Biochemist: The target is a DUF4878 domain-containing protein from Colwelliaceae: MMIPLVRNMGLLLILSMLYLTTSCTEEVSGASEAEVTIAFFDAIYNQKNINTALSLSSVSFKKDIIKYKTLNNFARRGLNLSFDSVTIDTQRLATTVIDAANIQVTMTVLLTGKRNERIYKEVRKIQLVKKENTWLVNKLLKI

The starting binder is a nanobody: EVQLVESGGGLVQAGGSLRLSCVASGITLSTYGVAWYRQPPGNERDWVATIYTRLAEYADSVKGRFTVSRDNAKNTLYLQMNSLEPEDTATYYCWDQRRGIWGQGTLVTVSS

Computed backbone of the complex, before any changes:
């Protein structure tokens, strides 16, 4: 008799639907734009890990960073800053919504660090873009 | 007084596991980054892992073996170290990026 088999087949389909819905459960609340900004400069100056900085960058900005070849070259020549270590503060300057898929943020970054036993405070501006619920550093901005 | 106090270090055989803790007092652990660094004997202090709010980053040498986490209710940072190797032998330090303060360190020795 086919009734028990059909009942088991229906139960398997329900389990498959539940399994698929759990695998489709989302939501990854990504790191905030401030958090990504801090992590980016932390990677360069404190962690000294270019791969971490690249992982926090958009495709286009990765290309800009890579052309410097080394982390030290990017810090000195790209960011025009050389520190042994830093503390990092951020402030959002502006948010631009181009459309639902294209949000941009401008951040001011205050870097406080030591160089040759002196304390320096330096300001940089960056733009971040949000892509698929993930903030990425997109470019360095001029004064 | 603001302090970071590490614990959980010790002697372990290669392939083993340890969990380090860093308890903060006098401050709430910052969302600006709380990190593990390590200093192998006779060497410079090296970055291991950092955790922010939802973001965690790892040095390439420990990725996949170490996991950083935080418990905000206990004001504690953790480092779970699995598949330990002799080159993981070091004094491990907790560091708060916002305030630039270090813990005293906890020694991990991995024997072959």
């Amino acid at each position: 008799m086919m009734i028990p088999l059909v009942r088991n087949m229906g139960l398997l389909l329900i389990l498959s639907m539940l399994y698929l819905t759990t695998s489709c459960t989302e939501e990854v609340s990504g790191a905030s734009e401030a958090e990504v900004t801090i992590a980016f400069f932390d990677a360069i100056y404190n962690q000294k890990n270019i791969n971490t900085a690249l992982s926090l960058s958009s495709v286009s900005f990765k290309k800009d960073i890579i052309k410097y070849k080394t982390l030290n070259n990017f810090a000195r020549r790209g960011l025009n800053l050389s520190f042994d270590s830093v503390t990092i503060d951020t402030q959002r300057l502006a948010t631009t919504v181009i459309d639902a898929a294209n949000i941009q943020v401008t951040m001011t970054v205050l870097l406080t660090g030591k160089r040759n036993e002196r304390i320096y405070k330096e300001v940089r501006k960056i733009q971040l873009v949000k892509k698929e619920n993930t903030w990425l550093v997109n470019k360095l901005l001029k004064i | 007084e603001v302090q970071l106090v590490e614990s959980g270090g010790g002697l372990v055989q290669a392939g083993g596991s340890l969990r380090l803790s860093c308890v903060a007092s006098g401050i709430t652990l910052s969302t600006y980054g709380v990190a593990w660094y390590r200093q192998p004997p006779g060497n410079e202090r090296d970055w291991v892992a950092t955790i922010y709010t939802r973001l965690a980053e790892y040095a390439d040498s420990v990725k996949g073996r170490f996991t950083v986490s935080r418990d905000n209710a206990k004001n504690t940072l953790y480092l779970q170290m699995n598949s330990l190797e002799p080159e993981d032998t070091a004094t491990y330090y907790c560091w708060d990026q916002r305030r630039g303060i270090w813990g005293q360190g906890t020694l991990v020795t991995v024997s072959s």

With each chain numbered sequentially, how does it sit?

Structural biologist: Every structure and binding effect here is a prediction, with no measurement behind it. The binder's CDR2 lies against target E35, I38 and A39, and hydrogen-bonds to E35, D42 and Q47. CDR1 and CDR3 meet the target strand around I88 and D89, while the framework reaches target N46, Q47, N49 and N51.

Biochemist: What does the binder edit L55R do?

Structural biologist: It comes out far behind in the prediction. L55 rests against target E35 and hydrogen-bonds to it through the backbone, whereas the variant has no reliable placement. Despite the nearby acid, this spot may prefer a nonpolar side chain.

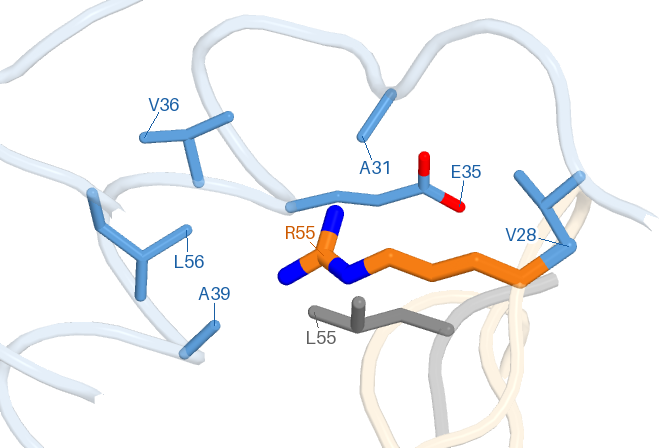
L55R near target V28, A31 and E35, with the old side chain gray, the new one orange and target residues blue. These views use one predicted model apiece and draw its polar contacts as dashes; some don't hold up in repeat predictions, and the text doesn't count them.

Biochemist: And L55W/A56I?

Structural biologist: This pair is expected to help and becomes the running best. W55 loses the backbone bond but spreads across target E26, V28, A31, E35 and A39. I56 reaches target E26, where alanine had no steady contact. Burying more surface may explain the gain, though neither edit is isolated.

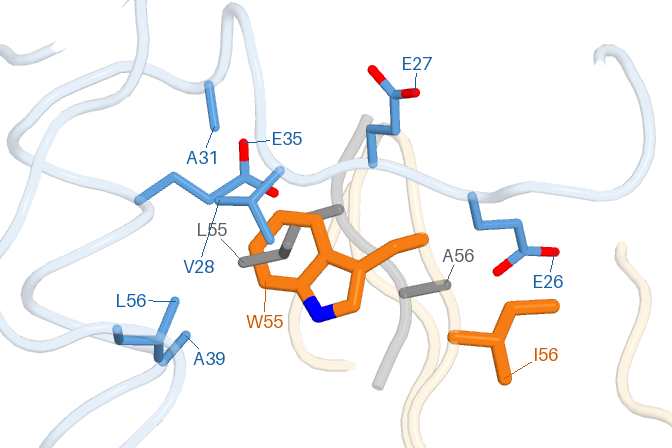
L55W/A56I beside target E26, V28, A31, E35 and A39.

Biochemist: What about R54F/I56D on top of that?

Structural biologist: The prediction puts it far behind. In the running best, R54 hydrogen-bonds to the backbone of target S29 and touches G30. The variant cannot be placed with confidence. Losing that bond could matter, as could putting aspartate beside the target's acidic E26.

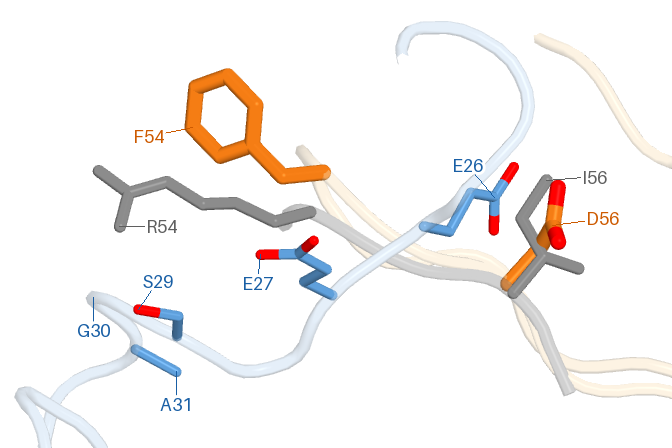
R54F/I56D laid onto the earlier pose, near target E26, S29 and G30.

Biochemist: How does W55N/W95L fare?

Structural biologist: It is expected to hurt badly. It removes both the broad contact of W55 and the CDR3 ring lying against target N46, and no dependable pose emerges. Smaller side chains probably cover these surfaces poorly, but either edit could be responsible.

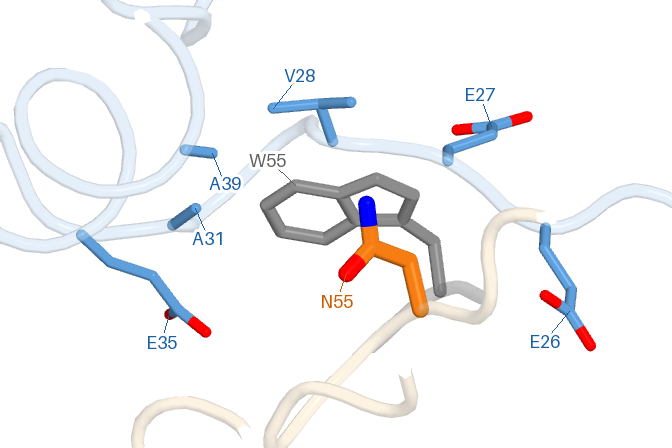
W55N laid onto the earlier pose, near target V28, A31, E35 and A39.

Biochemist: And Y52N alone?

Structural biologist: That falls far behind in the prediction. Y52 lays its ring against target E35 and A39 and hydrogen-bonds to D42 and Q47. Asparagine is polar but probably too short to do both jobs, and the variant's placement is uncertain.

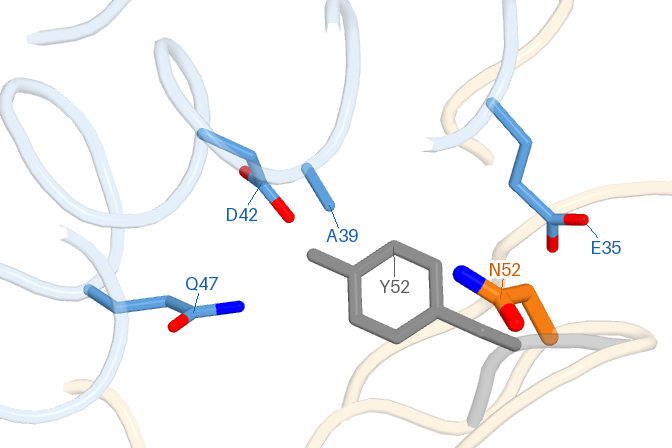
Y52N laid onto the earlier pose, among target E35, A39, D42 and Q47.

Biochemist: What about Y52I?

Structural biologist: It too is expected to hurt greatly, again without a trustworthy pose. Isoleucine offers nonpolar bulk but no hydroxyl for target D42 and Q47, suggesting that hydrophobicity alone is insufficient here.

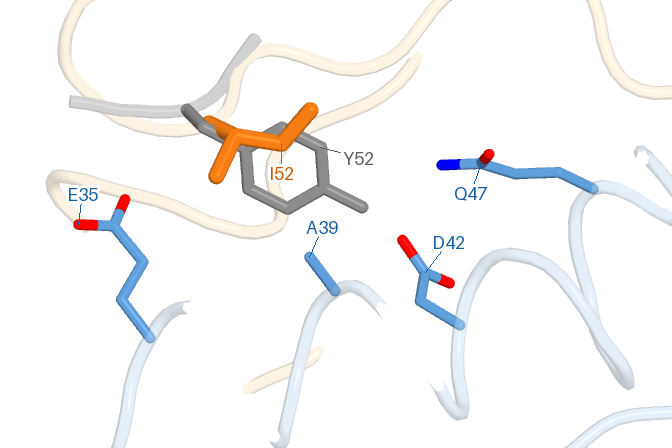
Y52I overlaid on the earlier pose, among target E35, A39, D42 and Q47.

Biochemist: How about T53S/Q97N?

Structural biologist: The pair comes out far behind in the prediction. T53 hydrogen-bonds to target E35, and Q97 to the backbone of target I88. Both edits keep the polar group while trimming a carbon, yet the variant finds no convincing fit. Asparagine may fall short of the strand, or threonine's methyl may steady the loop.

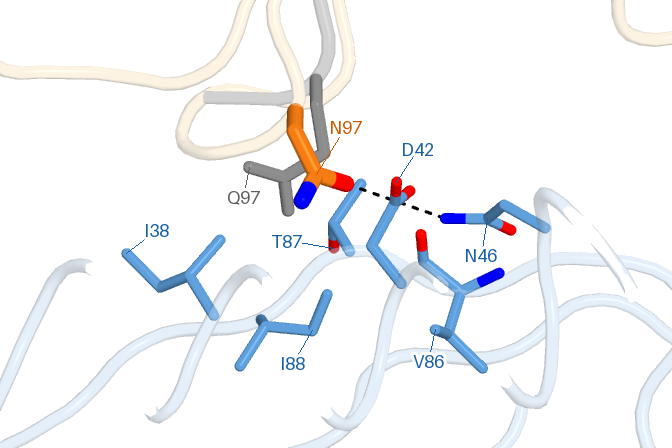
Q97N near target V86, T87 and I88.

Biochemist: What happens with E57P?

Structural biologist: It comes out ahead in the prediction and joins W55 and I56 in the running best. E57 touches and hydrogen-bonds to target T52, while proline only grazes target Q47 and T52, so contacts don't explain the gain. Removing a negative charge near an acidic surface is one possibility.

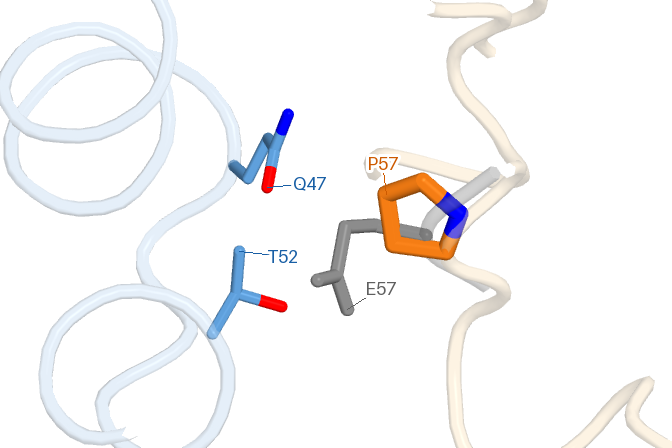
E57P beside target Q47 and T52.

Biochemist: And Y32M/R54E?

Structural biologist: That is expected to hurt considerably. M32 keeps tyrosine's contacts with target E35 and I38. E54 trades arginine's contacts with target S29 and G30 for a backbone bond to E35, and binder R98 loses touch with target I38. Repulsion between the glutamates is plausible, though methionine may also contribute.

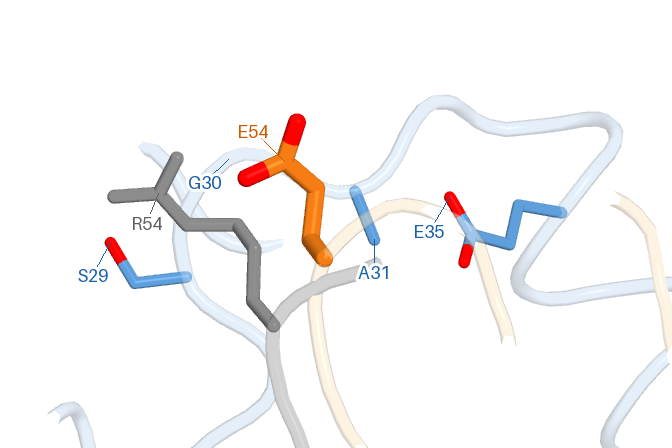
R54E near target S29, G30, A31 and E35.

Biochemist: What does T50D/T53F give?

Structural biologist: A variant far behind in the prediction, with no reliable pose. T50 hydrogen-bonds to target Q47, and T53 to target E35. Aspartate brings charge toward an acidic helix, while phenylalanine replaces a hydroxyl with a bulky ring. Either could spoil the fit.

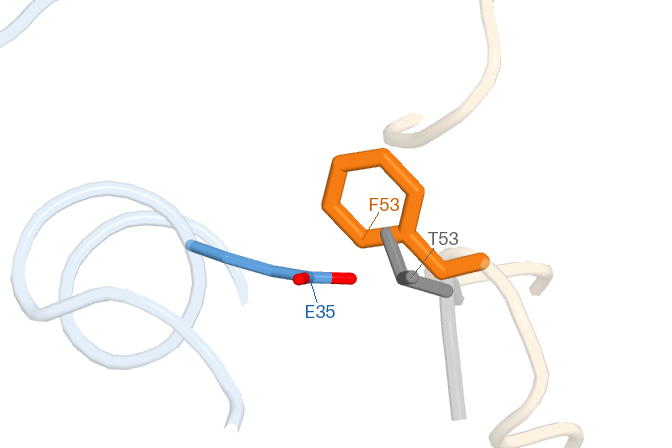
T53F laid onto the earlier pose, beside target E35.

Biochemist: And Y32R/T53I?

Structural biologist: It comes out behind in the prediction. R32 gains a salt bridge to target D89 and a bond to the I88 backbone. However, I53 loses the side-chain bond to target E35, binder R54 releases target S29, and W55 shifts from target A31 and E35 toward T52. The CDR2 losses may outweigh the new bonds.

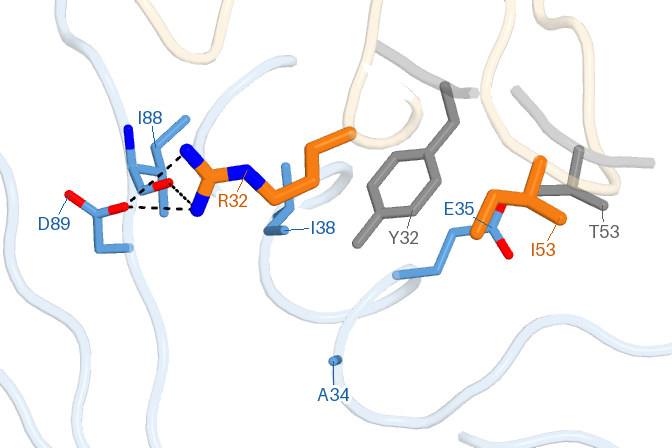
Y32R/T53I with target E35, I38, I88 and D89.

Biochemist: How does W55L/P57L do?

Structural biologist: It is expected to help and becomes the running best, keeping I56. L55 covers target V28, A31 and E35 and regains its backbone bond to E35, while L57 settles against target T52. Binder R54 and D60 recover bonds to target E35 and N51, respectively, although R54's bond to S29 and T53's side-chain bond to E35 disappear. Together the leucines may seat the loop better.

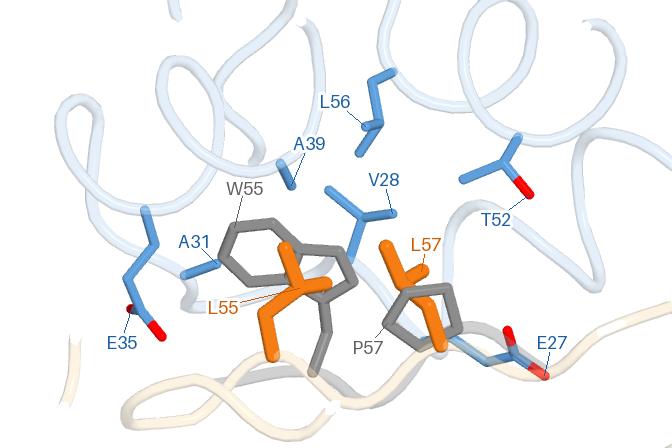
W55L/P57L with the old binder laid onto the new pose, near target V28, A31, E35 and T52.

Biochemist: What about Y52I/R99Q from there?

Structural biologist: The prediction places it behind. I52 still touches target E35, I38 and A39 but loses the bonds to D42 and Q47. The pose shifts, and binder T50, T53 and L55 lose hydrogen bonds too. Position 99 has no steady contact either way, so given the earlier Y52I variant, losing tyrosine is the likelier cause.

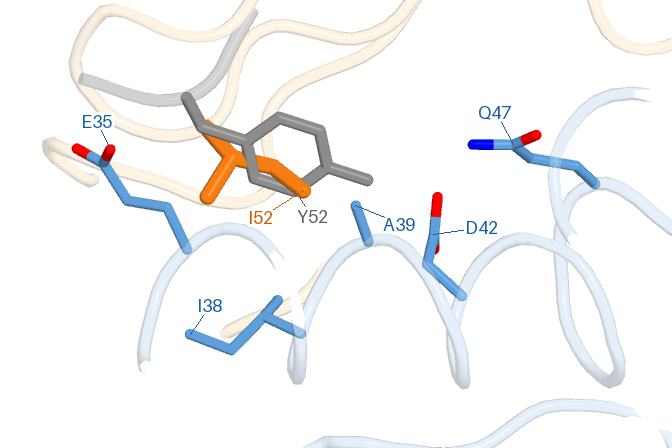
Y52I among target E35, I38, A39, D42 and Q47.

Biochemist: And T50M?

Structural biologist: It is expected to hurt severely. Methionine exchanges the bond to target Q47 for contact with A39, while binder Y52 loses its hold on target A39, D42 and Q47. The longer side chain seems to displace the tyrosine, and new contacts at binder positions 54, 56 and 57 apparently cannot compensate.

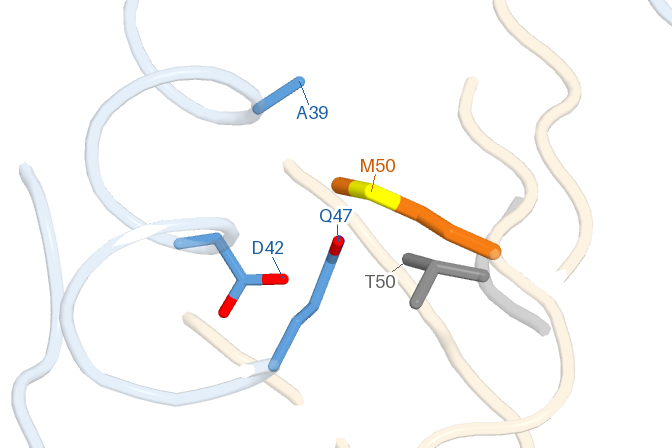
T50M near target A39, D42 and Q47.

Biochemist: What does L55S/R98G do?

Structural biologist: It lands far behind in the prediction. Serine removes the nonpolar bulk against target V28 and A31, and glycine removes the side chain that forms a salt bridge with target D89. The pose is uncertain, and the two effects cannot be separated.

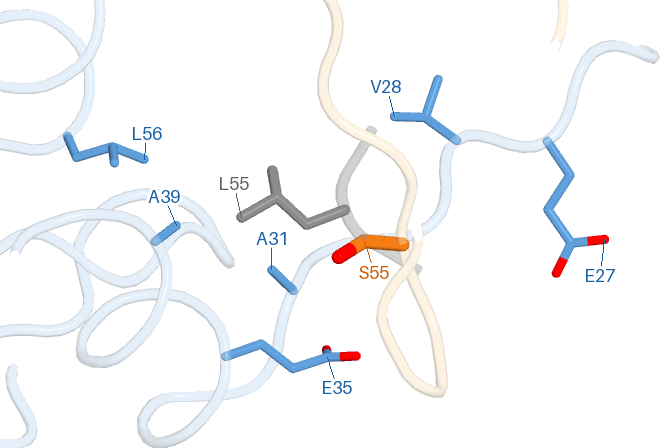
L55S near target V28, A31 and E35.

Biochemist: Which design is best overall?

Structural biologist: The one from W55L/P57L, which comes out far ahead of the start in the prediction, with a confidently modelled interface. Position 55 is back to leucine, so the net edits are A56I/E57L: EVQLVESGGGLVQAGGSLRLSCVASGITLSTYGVAWYRQPPGNERDWVATIYTRLILYADSVKGRFTVSRDNAKNTLYLQMNSLEPEDTATYYCWDQRRGIWGQGTLVTVSS

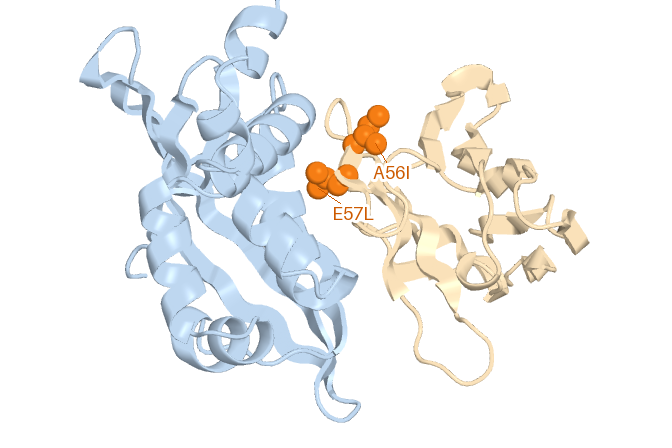
The final complex, with the target pale blue, the binder pale orange and the A56I/E57L side chains as orange spheres.

Biochemist: So what does this target want from a binder?

Structural biologist: The predictions favor a CDR2 fitted closely to the target's acidic helix. Binder Y52 supplies a ring against that helix and a hydroxyl for target D42 and Q47, with a small, polar T50 alongside. The backbone of binder residues 53 to 55 bonds to target E35. Position 55 does best with leucine or tryptophan over target V28 and A31, and position 57 with a nonpolar residue near target T52. I56 stays, though it has no steady final contact and its contribution is never isolated.

Around this core, binder Y32, Q97 and R98 hold the target strand at I88 and D89, and W95 covers target N46, though the evidence for these comes only from paired edits. The predictions disfavor asparagine or isoleucine at 52, methionine at 50 and polar or charged residues at 55. More tentatively, they argue against adding acids at 50, 54 or 56, or gaining contacts elsewhere at the expense of CDR2's fit.